# A helical minibinder against a Chloroflexota MPN domain

A tryptophan, set in a loop beside a short helix, is the most distinctive residue of this site on an MPN domain-containing protein from a Chloroflexota bacterium. Its partner is a 78-residue minibinder. No binding was measured, and all structures and outcomes here are computed predictions.

Target: MKIRRSAMETIEAHGAEGYPDEICGIMLGTQAEHVVTEVHRARNIIVERSRDRYEIDPRDHIRIQREADSKGLDILGYYHSHPDHPAQASRFDTERAWAGYVYVIVSIAEGKPVDANAFVAEEDGGPFRSEPLEVS

Starting binder: GLTADERRKARKAQHFMRYVLRVAREDLIDRERRMRRHGASDQERANIERLRRIIDQMEAAMRRGDQEAVFDLYLEIP

The two are predicted to dock like this:
């Protein structure tokens, strides 16, 4: 997957700003080009401290889906942060994944973005395989 | 038959409808737990009954594949 530099910078800024909490959002682009051209922050509805859980607020997801439709864009996938943990999918991340999306995980070490990886699920619930992530 | 693109879009719509319905059902369970522990006002009881009806309507909309109806119903949750 390719991702526009401005979009990747937005993901990294969101992760840094939200540290030490897990943050999440939605990645838009065209399915034909498989390029993320913009991203939208979403609220994580997990309010109590759960180090292994995030859920995108459905109100944000609905709003962003409708905005994407009006622009002729597709939801290509989702992103979230791992504060003080590697940019690797947990079992929880994998079990909740849907086939047909790309999942970007950004590692935020002591408030700073230090790594990012992309994954795709072979089927709903995994397993994940790594997908090359190219910033341009 | 359907193109690969059309199948992908249909699958994505189905994923999202299932997700939204699951969150609505969990919201209902949480409200019912709070009511059992602390009681509920007349308004809170009315909101729980309305949420039950919304969930029934979302299930029907999902069975007919009507994603926009599922969206509108979720946004009506009190």
């Amino acid at each position: 997957m390719k991702i526009r530099r401005s979009a990747m910078e937005t993901i990294e800024a969101h992760g840094a700003e939200g540290y030490p909490d897990e943050i999440c959002g939605i990645m838009l682009g065209t399915q034909a080009e498989h390029v993320v051209t913009e991203v939208h922050r979403a609220r994580n509805i997990i309010v109590e401290r759960s180090r292994d859980r995030y859920e995108i607020d459905p109100r944000d997801h609905i709003r962003i889906q409708r905005e994407a439709d009006s622009k002729g864009l597709d939801i290509l996938g989702y992103y979230h942060s791992h504060p003080d943990h590697p940019a690797q999918a947990s079992r929880f991340d994998t079990e909740r994944a849907w086939a047909g999306y790309v999942y970007v995980i950004v590692s935020i070490a002591e408030g700073k973005p230090v790594d990012a990886n992309a994954f795709v699920a072979e089927e709903d619930g995994g397993p994940f395989r790594s997908e090359p992530l190219e910033v341009s | 038959g359907l193109t690969a693109d059309e199948r992908r879009k249909a699958r994505k719509a189905q994923h999202f409808m299932r997700y939204v319905l699951r969150v609505a059902r969990e919201d209902l369970i949480d409200r019912e737990r709070r009511m059992r522990r602390h009681g509920a006002s007349d308004q809170e009881r009315a909101n729980i009954e309305r949420l039950r009806r919304i969930i029934d309507q979302m299930e029907a909309a999902m069975r007919r594949g009507d994603q926009e109806a599922v969206f509108d119903l979720y946004l009506e949750i009190p």

The tryptophan is the target's Trp98, and the neighboring helix presents Pro58, Arg59, His61, Ile62 and Arg66. The binder meets this surface with helices 1 and 3. Each round makes substitutions in the parent, the best binder so far, and is judged against it.

## Round 1: V23M+D72E+I77Y

In this variant, predicted recognition of the target is poorer. Binder residue 23 trades the target's Pro58 for Glu55, while the longer Glu72 gives up a salt bridge to the target's Arg66. The new Tyr77 only grazes the target's Arg59. Either lost contact could be responsible, and the parent stays.

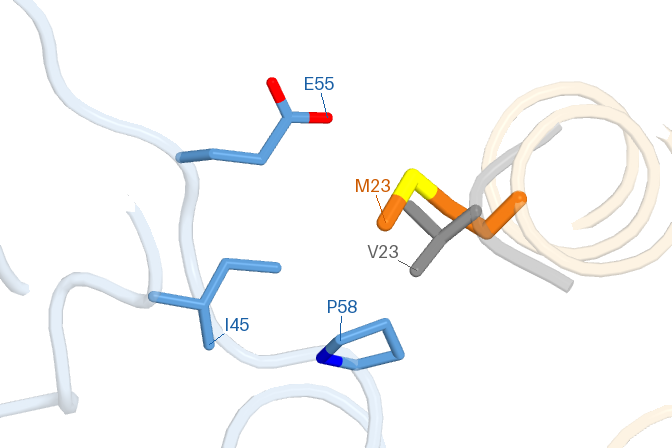
V23M near the target's Ile45, Glu55 and Pro58, with the old side chain gray, the new one orange and target residues blue. Each close-up shows one of several predicted models, with close polar atoms joined by dashes; the text goes by what most predictions agree on, which may be fewer bonds.

## Round 2: K12D+F16Y+F71V

Binding is expected to fall sharply, and the variant is dropped. In the parent, Lys12 hydrogen-bonds to the target backbone at Ile75 and Gly100, Phe16 lies against the target's His61 and Ile62, and Phe71 against its Ile62 and Arg66. Aspartate cannot donate lysine's hydrogen bonds, but the variant has no reliable modeled placement, so the cause remains open.

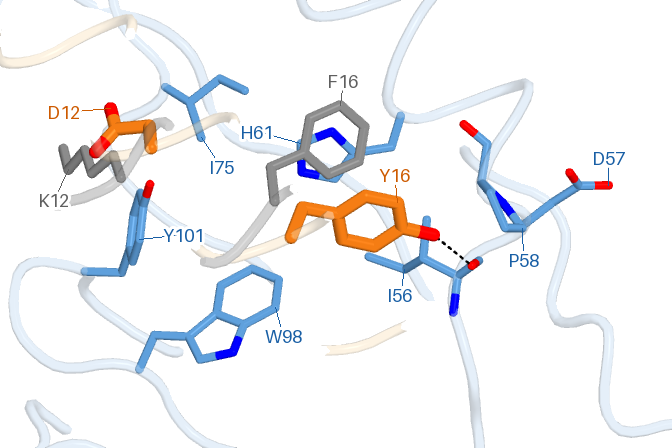
F16Y and K12D with the target's Ile56, Asp57, Pro58, His61, Ile75, Trp98 and Tyr101.

## Round 3: Y19I

The modeled complex suggests that Y19I leaves binding about unchanged. Isoleucine cannot make Tyr19's hydrogen bond to the backbone of the target's Ile56, but it keeps contact with the target's Pro58 and Trp98 and adds His61 and Ile62. The binder shifts, bringing its Val20 and Val23 onto the target's Ile62. New nonpolar packing may offset the lost bond. Tyr19 is retained.

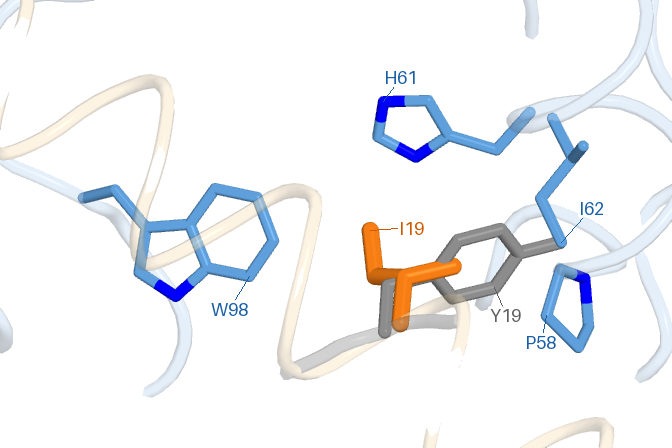
Y19I, with the old binder laid onto the new pose, beside the target's Pro58, His61, Ile62 and Trp98.

## Round 4: R8L

Predicted recognition is intact in the R8L variant. Leucine rests on the target's Gln31 as arginine does, and the binder's Lys9 gains a salt bridge to the target's Asp74. The Gln31 contact appears to need no charge. The parent stands.

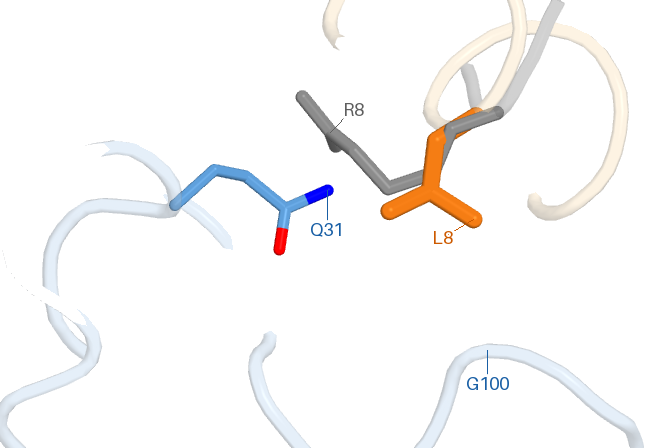
R8L beside the target's Gln31 and Gly100.

## Round 5: F71D

With F71D, binding is expected to increase, and this variant becomes the parent. Phenylalanine touches the target's Ile62 and Arg66, whereas aspartate touches only Ile62. The binder's Val23 gains the target's Ile45, and its Glu68 loses a salt bridge to Arg66. A small acid may suit this arginine-flanked spot better than a ring, but it forms no salt bridge, and the contacts do not clearly explain the gain.

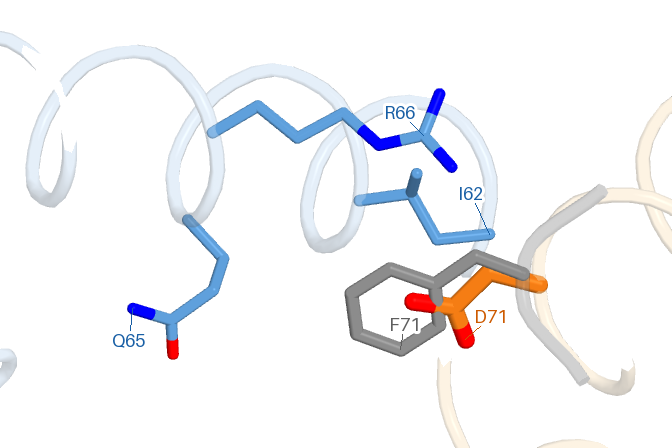
F71D with the target's Ile62, Gln65 and Arg66.

## Round 6: R8E

The model suggests that R8E makes little difference to binding. Glutamate leaves the target's Gln31 and merely brushes Ala99 and Gly100. The binder's Arg11 now bonds to the target's Ala99 backbone and Asp124, which may compensate. Arg8 stays.

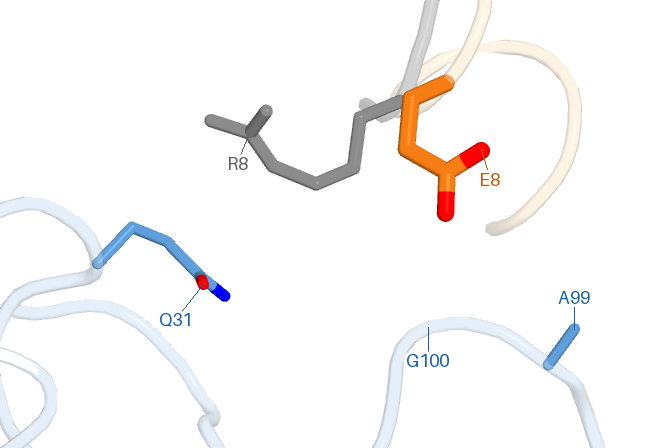
R8E near the target's Gln31, Ala99 and Gly100.

## Round 7: K12R

In the K12R variant, computed recognition is preserved. Arginine keeps lysine's hydrogen bond to the target's Ile75 backbone and its packing on Tyr101, and also reaches the Gly100 backbone. The extra bond brings no evident benefit, and the parent is unchanged.

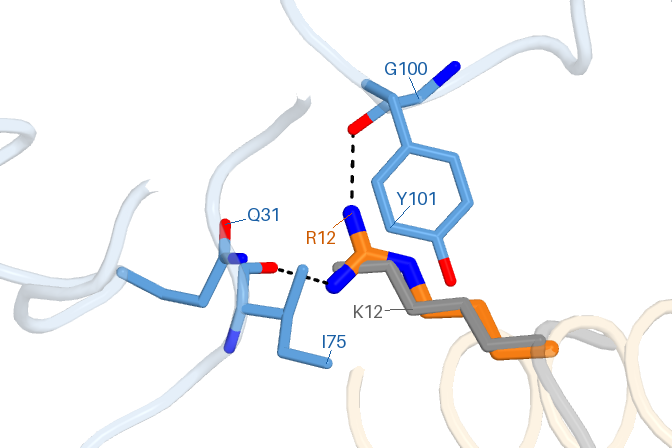
K12R with the target's Gln31, Ile75, Gly100 and Tyr101.

## Round 8: L75Y

Binding is expected to decrease greatly with L75Y, which is discarded. The parent's Leu75 lies against the target's Arg59 and Ile62, and its backbone hydrogen-bonds to Arg59. With tyrosine, the model cannot place the binder with confidence. A long, rigid ring probably does not fit where the branched leucine does.

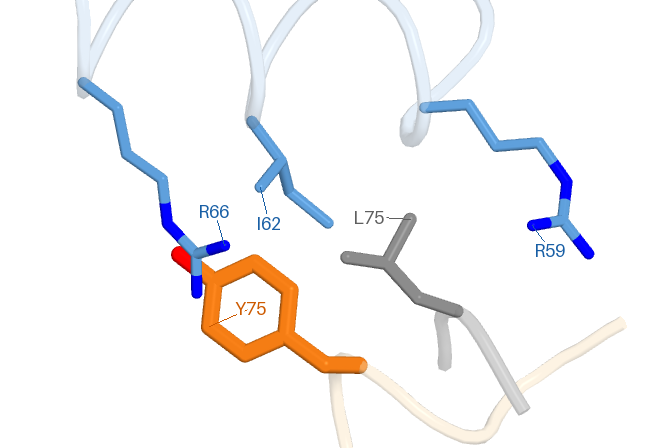
L75Y, laid onto the earlier design's pose, with the target's Arg59, Ile62 and Arg66.

## Round 9: K12L+F16W+D71A

The modeled complex suggests that these substitutions loosen binding, so the parent stays. Leu12 keeps the target's Tyr101 but loses the bond to its Ile75 backbone. Trp16 gains a hydrogen bond to the target's His61 while leaving Pro58, and Ala71 still touches the target's Ile62. Added bulk at 16 or lost charge at 71 may be the cost, but neither is tested alone.

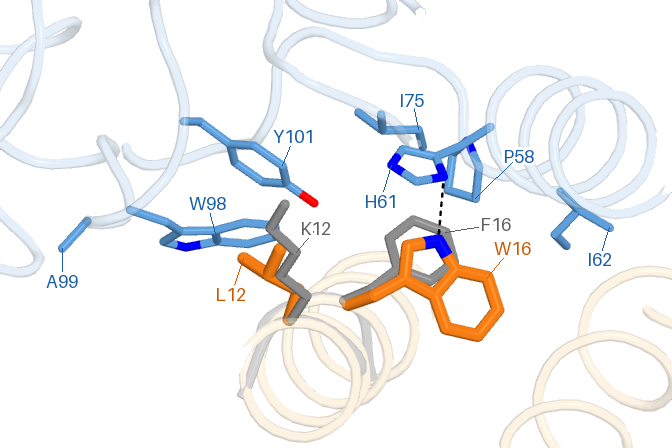
F16W and K12L with the target's Pro58, His61, Ile62, Ile75, Trp98, Ala99 and Tyr101.

## Round 10: H15R

Predicted recognition holds steady in the H15R variant. Like histidine, arginine lies against the target's Trp98. It replaces a hydrogen bond to the target's Asp124 with a salt bridge and reaches the Ala99 backbone, while the binder's Lys12 loses its bond to the target's Ile75. These polar exchanges may cancel, and His15 is kept.

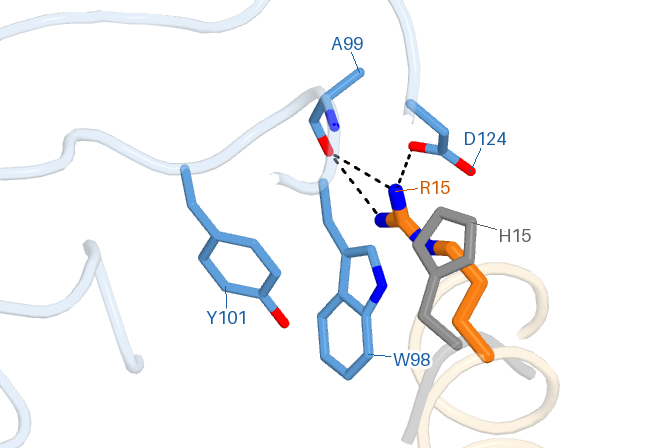
H15R with the target's Trp98, Ala99, Tyr101 and Asp124.

## Round 11: V20H+E26V+Y74F

Binding is expected to stay level with the parent, which is retained. Val20 scarcely reaches the target's Pro58, whereas His20 packs against Pro58 and Ile62 and hydrogen-bonds to His61. Val26 removes an acid from beside the target's Glu55. Phe74 keeps tyrosine's contacts with the target's Pro58, Arg59 and Ile62, suggesting that the ring makes them. The binder's Phe16 moves off Ile62 toward the target's Trp98 and Tyr101, a rearrangement that might offset the gains.

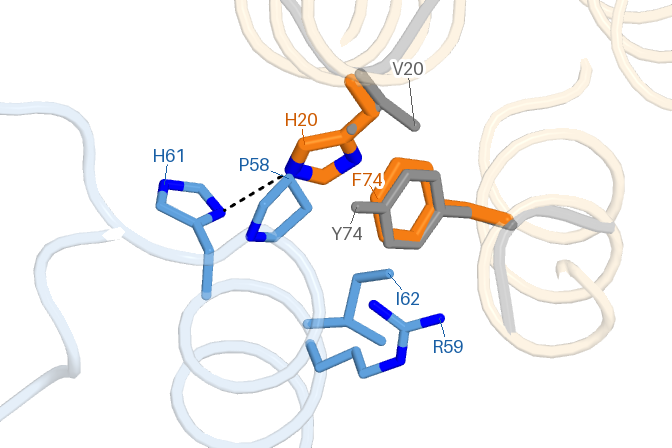
Y74F and V20H with the target's Pro58, Arg59, His61 and Ile62.

## Round 12: D71E

The model suggests that D71E neither tightens nor loosens binding. Glutamate keeps the target's Ile62 and is long enough to form a salt bridge with Arg66. Both acids appear to suit the position, with or without direct pairing. Asp71 remains.

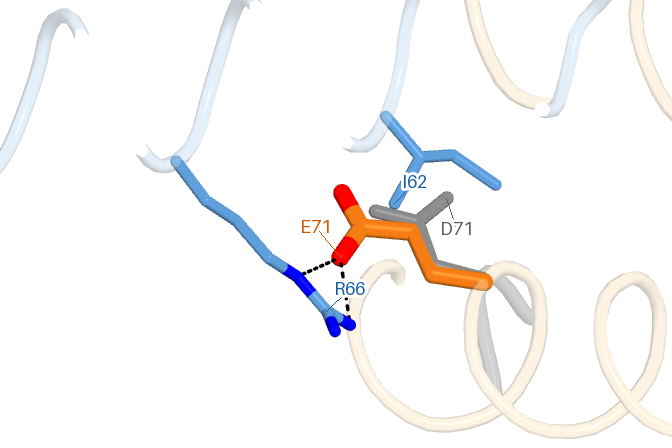
D71E with the target's Ile62 and Arg66.

## Round 13: H38Y

In the H38Y variant, predicted recognition is much the same. Neither side chain makes lasting contact with the target from this part of helix 1, which probably explains the indifference. The substitution is not adopted.

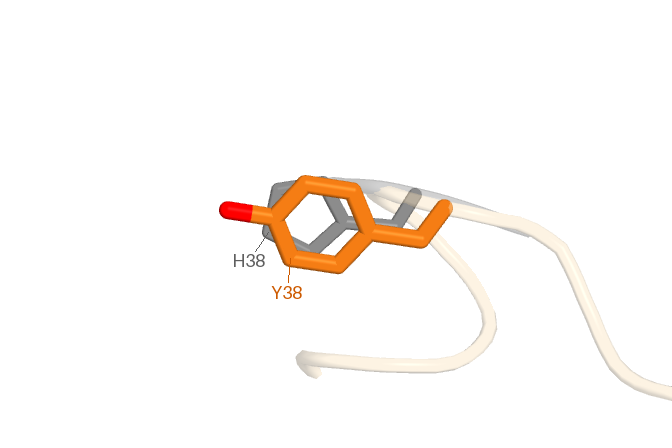
H38Y, with no target residue close enough to be drawn.

## Round 14: V23L+D72M+L75A

Binding is expected to drop steeply, and the parent stands. Leu23 preserves valine's contacts with the target's Ile45 and Pro58. Met72, however, cannot pair with the target's Arg66, and Ala75 no longer reaches Arg59 or Ile62. The binder's Tyr74 also loses Ile62, and its Ile77 loses a backbone bond to Arg59. Helix 3 seems to lose its hold, though the individual substitutions cannot be separated.

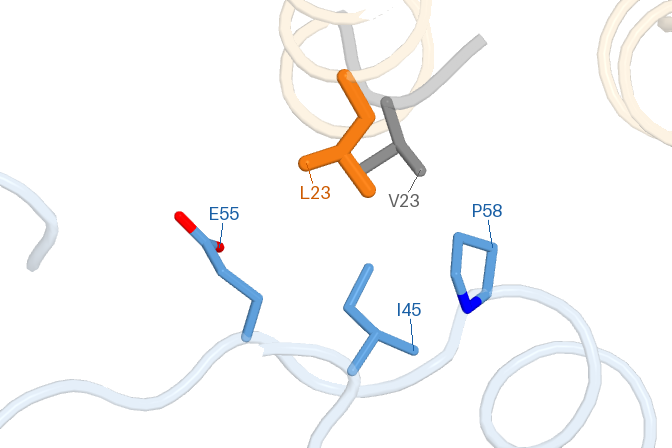
V23L with the target's Ile45, Glu55 and Pro58.

## Round 15: F16A

The modeled complex suggests that F16A tightens binding, making this the new parent. Phenylalanine packs against the target's Pro58, His61 and Ile62, while alanine only skims His61 and Trp98. The binder's Tyr19 now reaches His61, and its Lys12 bonds to the target's Gln31. Removing the ring may let helix 1 settle more comfortably. This fits the poorer predictions for the tyrosine and tryptophan variants, although both carry other substitutions.

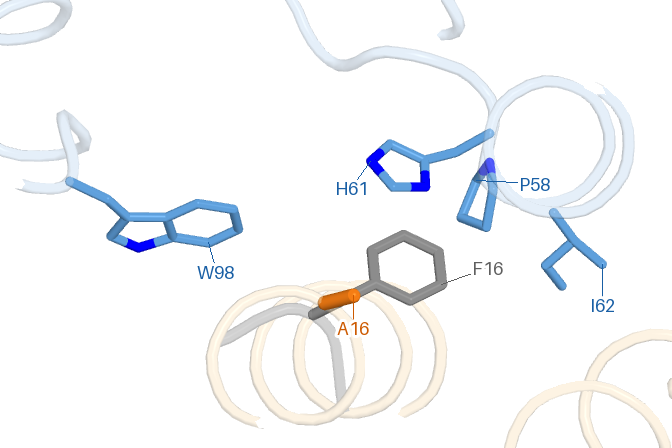
F16A with the target's Pro58, His61, Ile62 and Trp98.

## Round 16: K12A+H15L+V20Y

Predicted recognition is better in this variant, and all three substitutions are kept. Ala12 gives up lysine's hydrogen bonds, and Leu15 stays on the target's Trp98 but loses Asp124. The binder's Arg11 takes over, pairing with Asp124 and bonding to the target's Ala99 backbone. Unlike valine, Tyr20 covers the target's Pro58, His61 and Ile62 and hydrogen-bonds to His61. It plausibly supplies the packing that Phe16 gave up, from one helical turn away, but the gain belongs to the set.

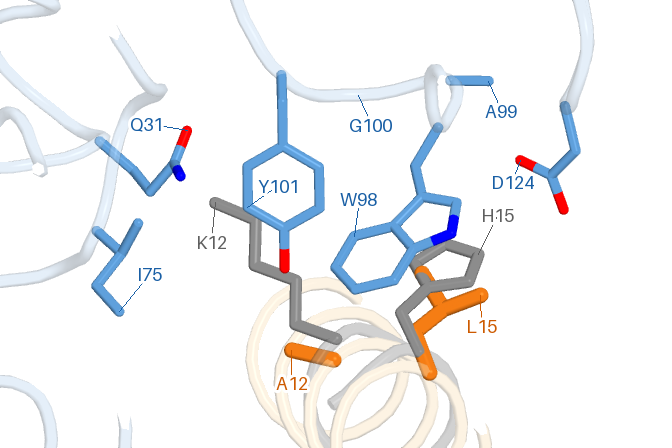
H15L and K12A with the target's Gln31, Ile75, Trp98, Ala99, Gly100, Tyr101 and Asp124.

## What the target asks of a binder

The best design overall carries K12A+H15L+F16A+V20Y+F71D. It is predicted to bind far better than the starting binder, with a confidently modeled interface.

Final binder: GLTADERRKARAAQLAMRYYLRVAREDLIDRERRMRRHGASDQERANIERLRRIIDQMEAAMRRGDQEAVDDLYLEIP

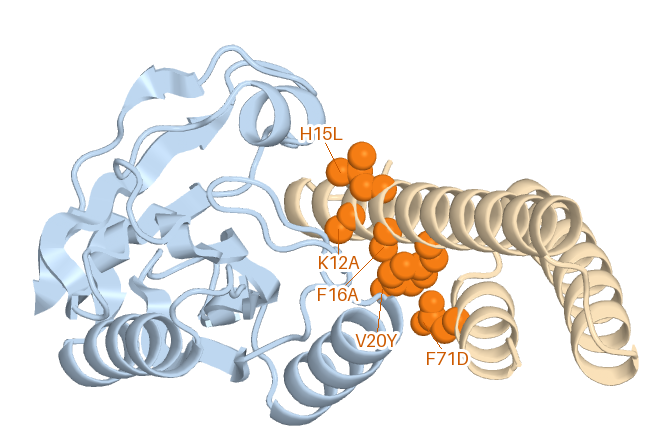
The whole final complex, with the target pale blue, the binder pale orange and side chains that differ from the start as orange spheres.

The predictions favor nonpolar cover for the target's Pro58, His61, Ile62 and Trp98. On binder helix 1, this comes from Leu15, Val23 and tyrosines at 19 and 20, which also hydrogen-bond to the target's Ile56 backbone and His61, respectively. Position 16 does best small. On helix 3, the favored arrangement is a ring at 74 and leucine at 75 against the target's Arg59 and Ile62, an acid at 71, and Asp72 paired with the target's Arg66.

Around this core, the binder's Arg8, Arg11 and Arg22 pair with the target's Asp74, Asp124 and Glu55, although position 8 tolerates very different side chains and added polar contacts alone often bring no predicted gain. The predictions argue most clearly against tyrosine at 75 and phenylalanine at 16 or 71. Combined substitutions also counsel against shrinking Leu75 or disturbing Asp72.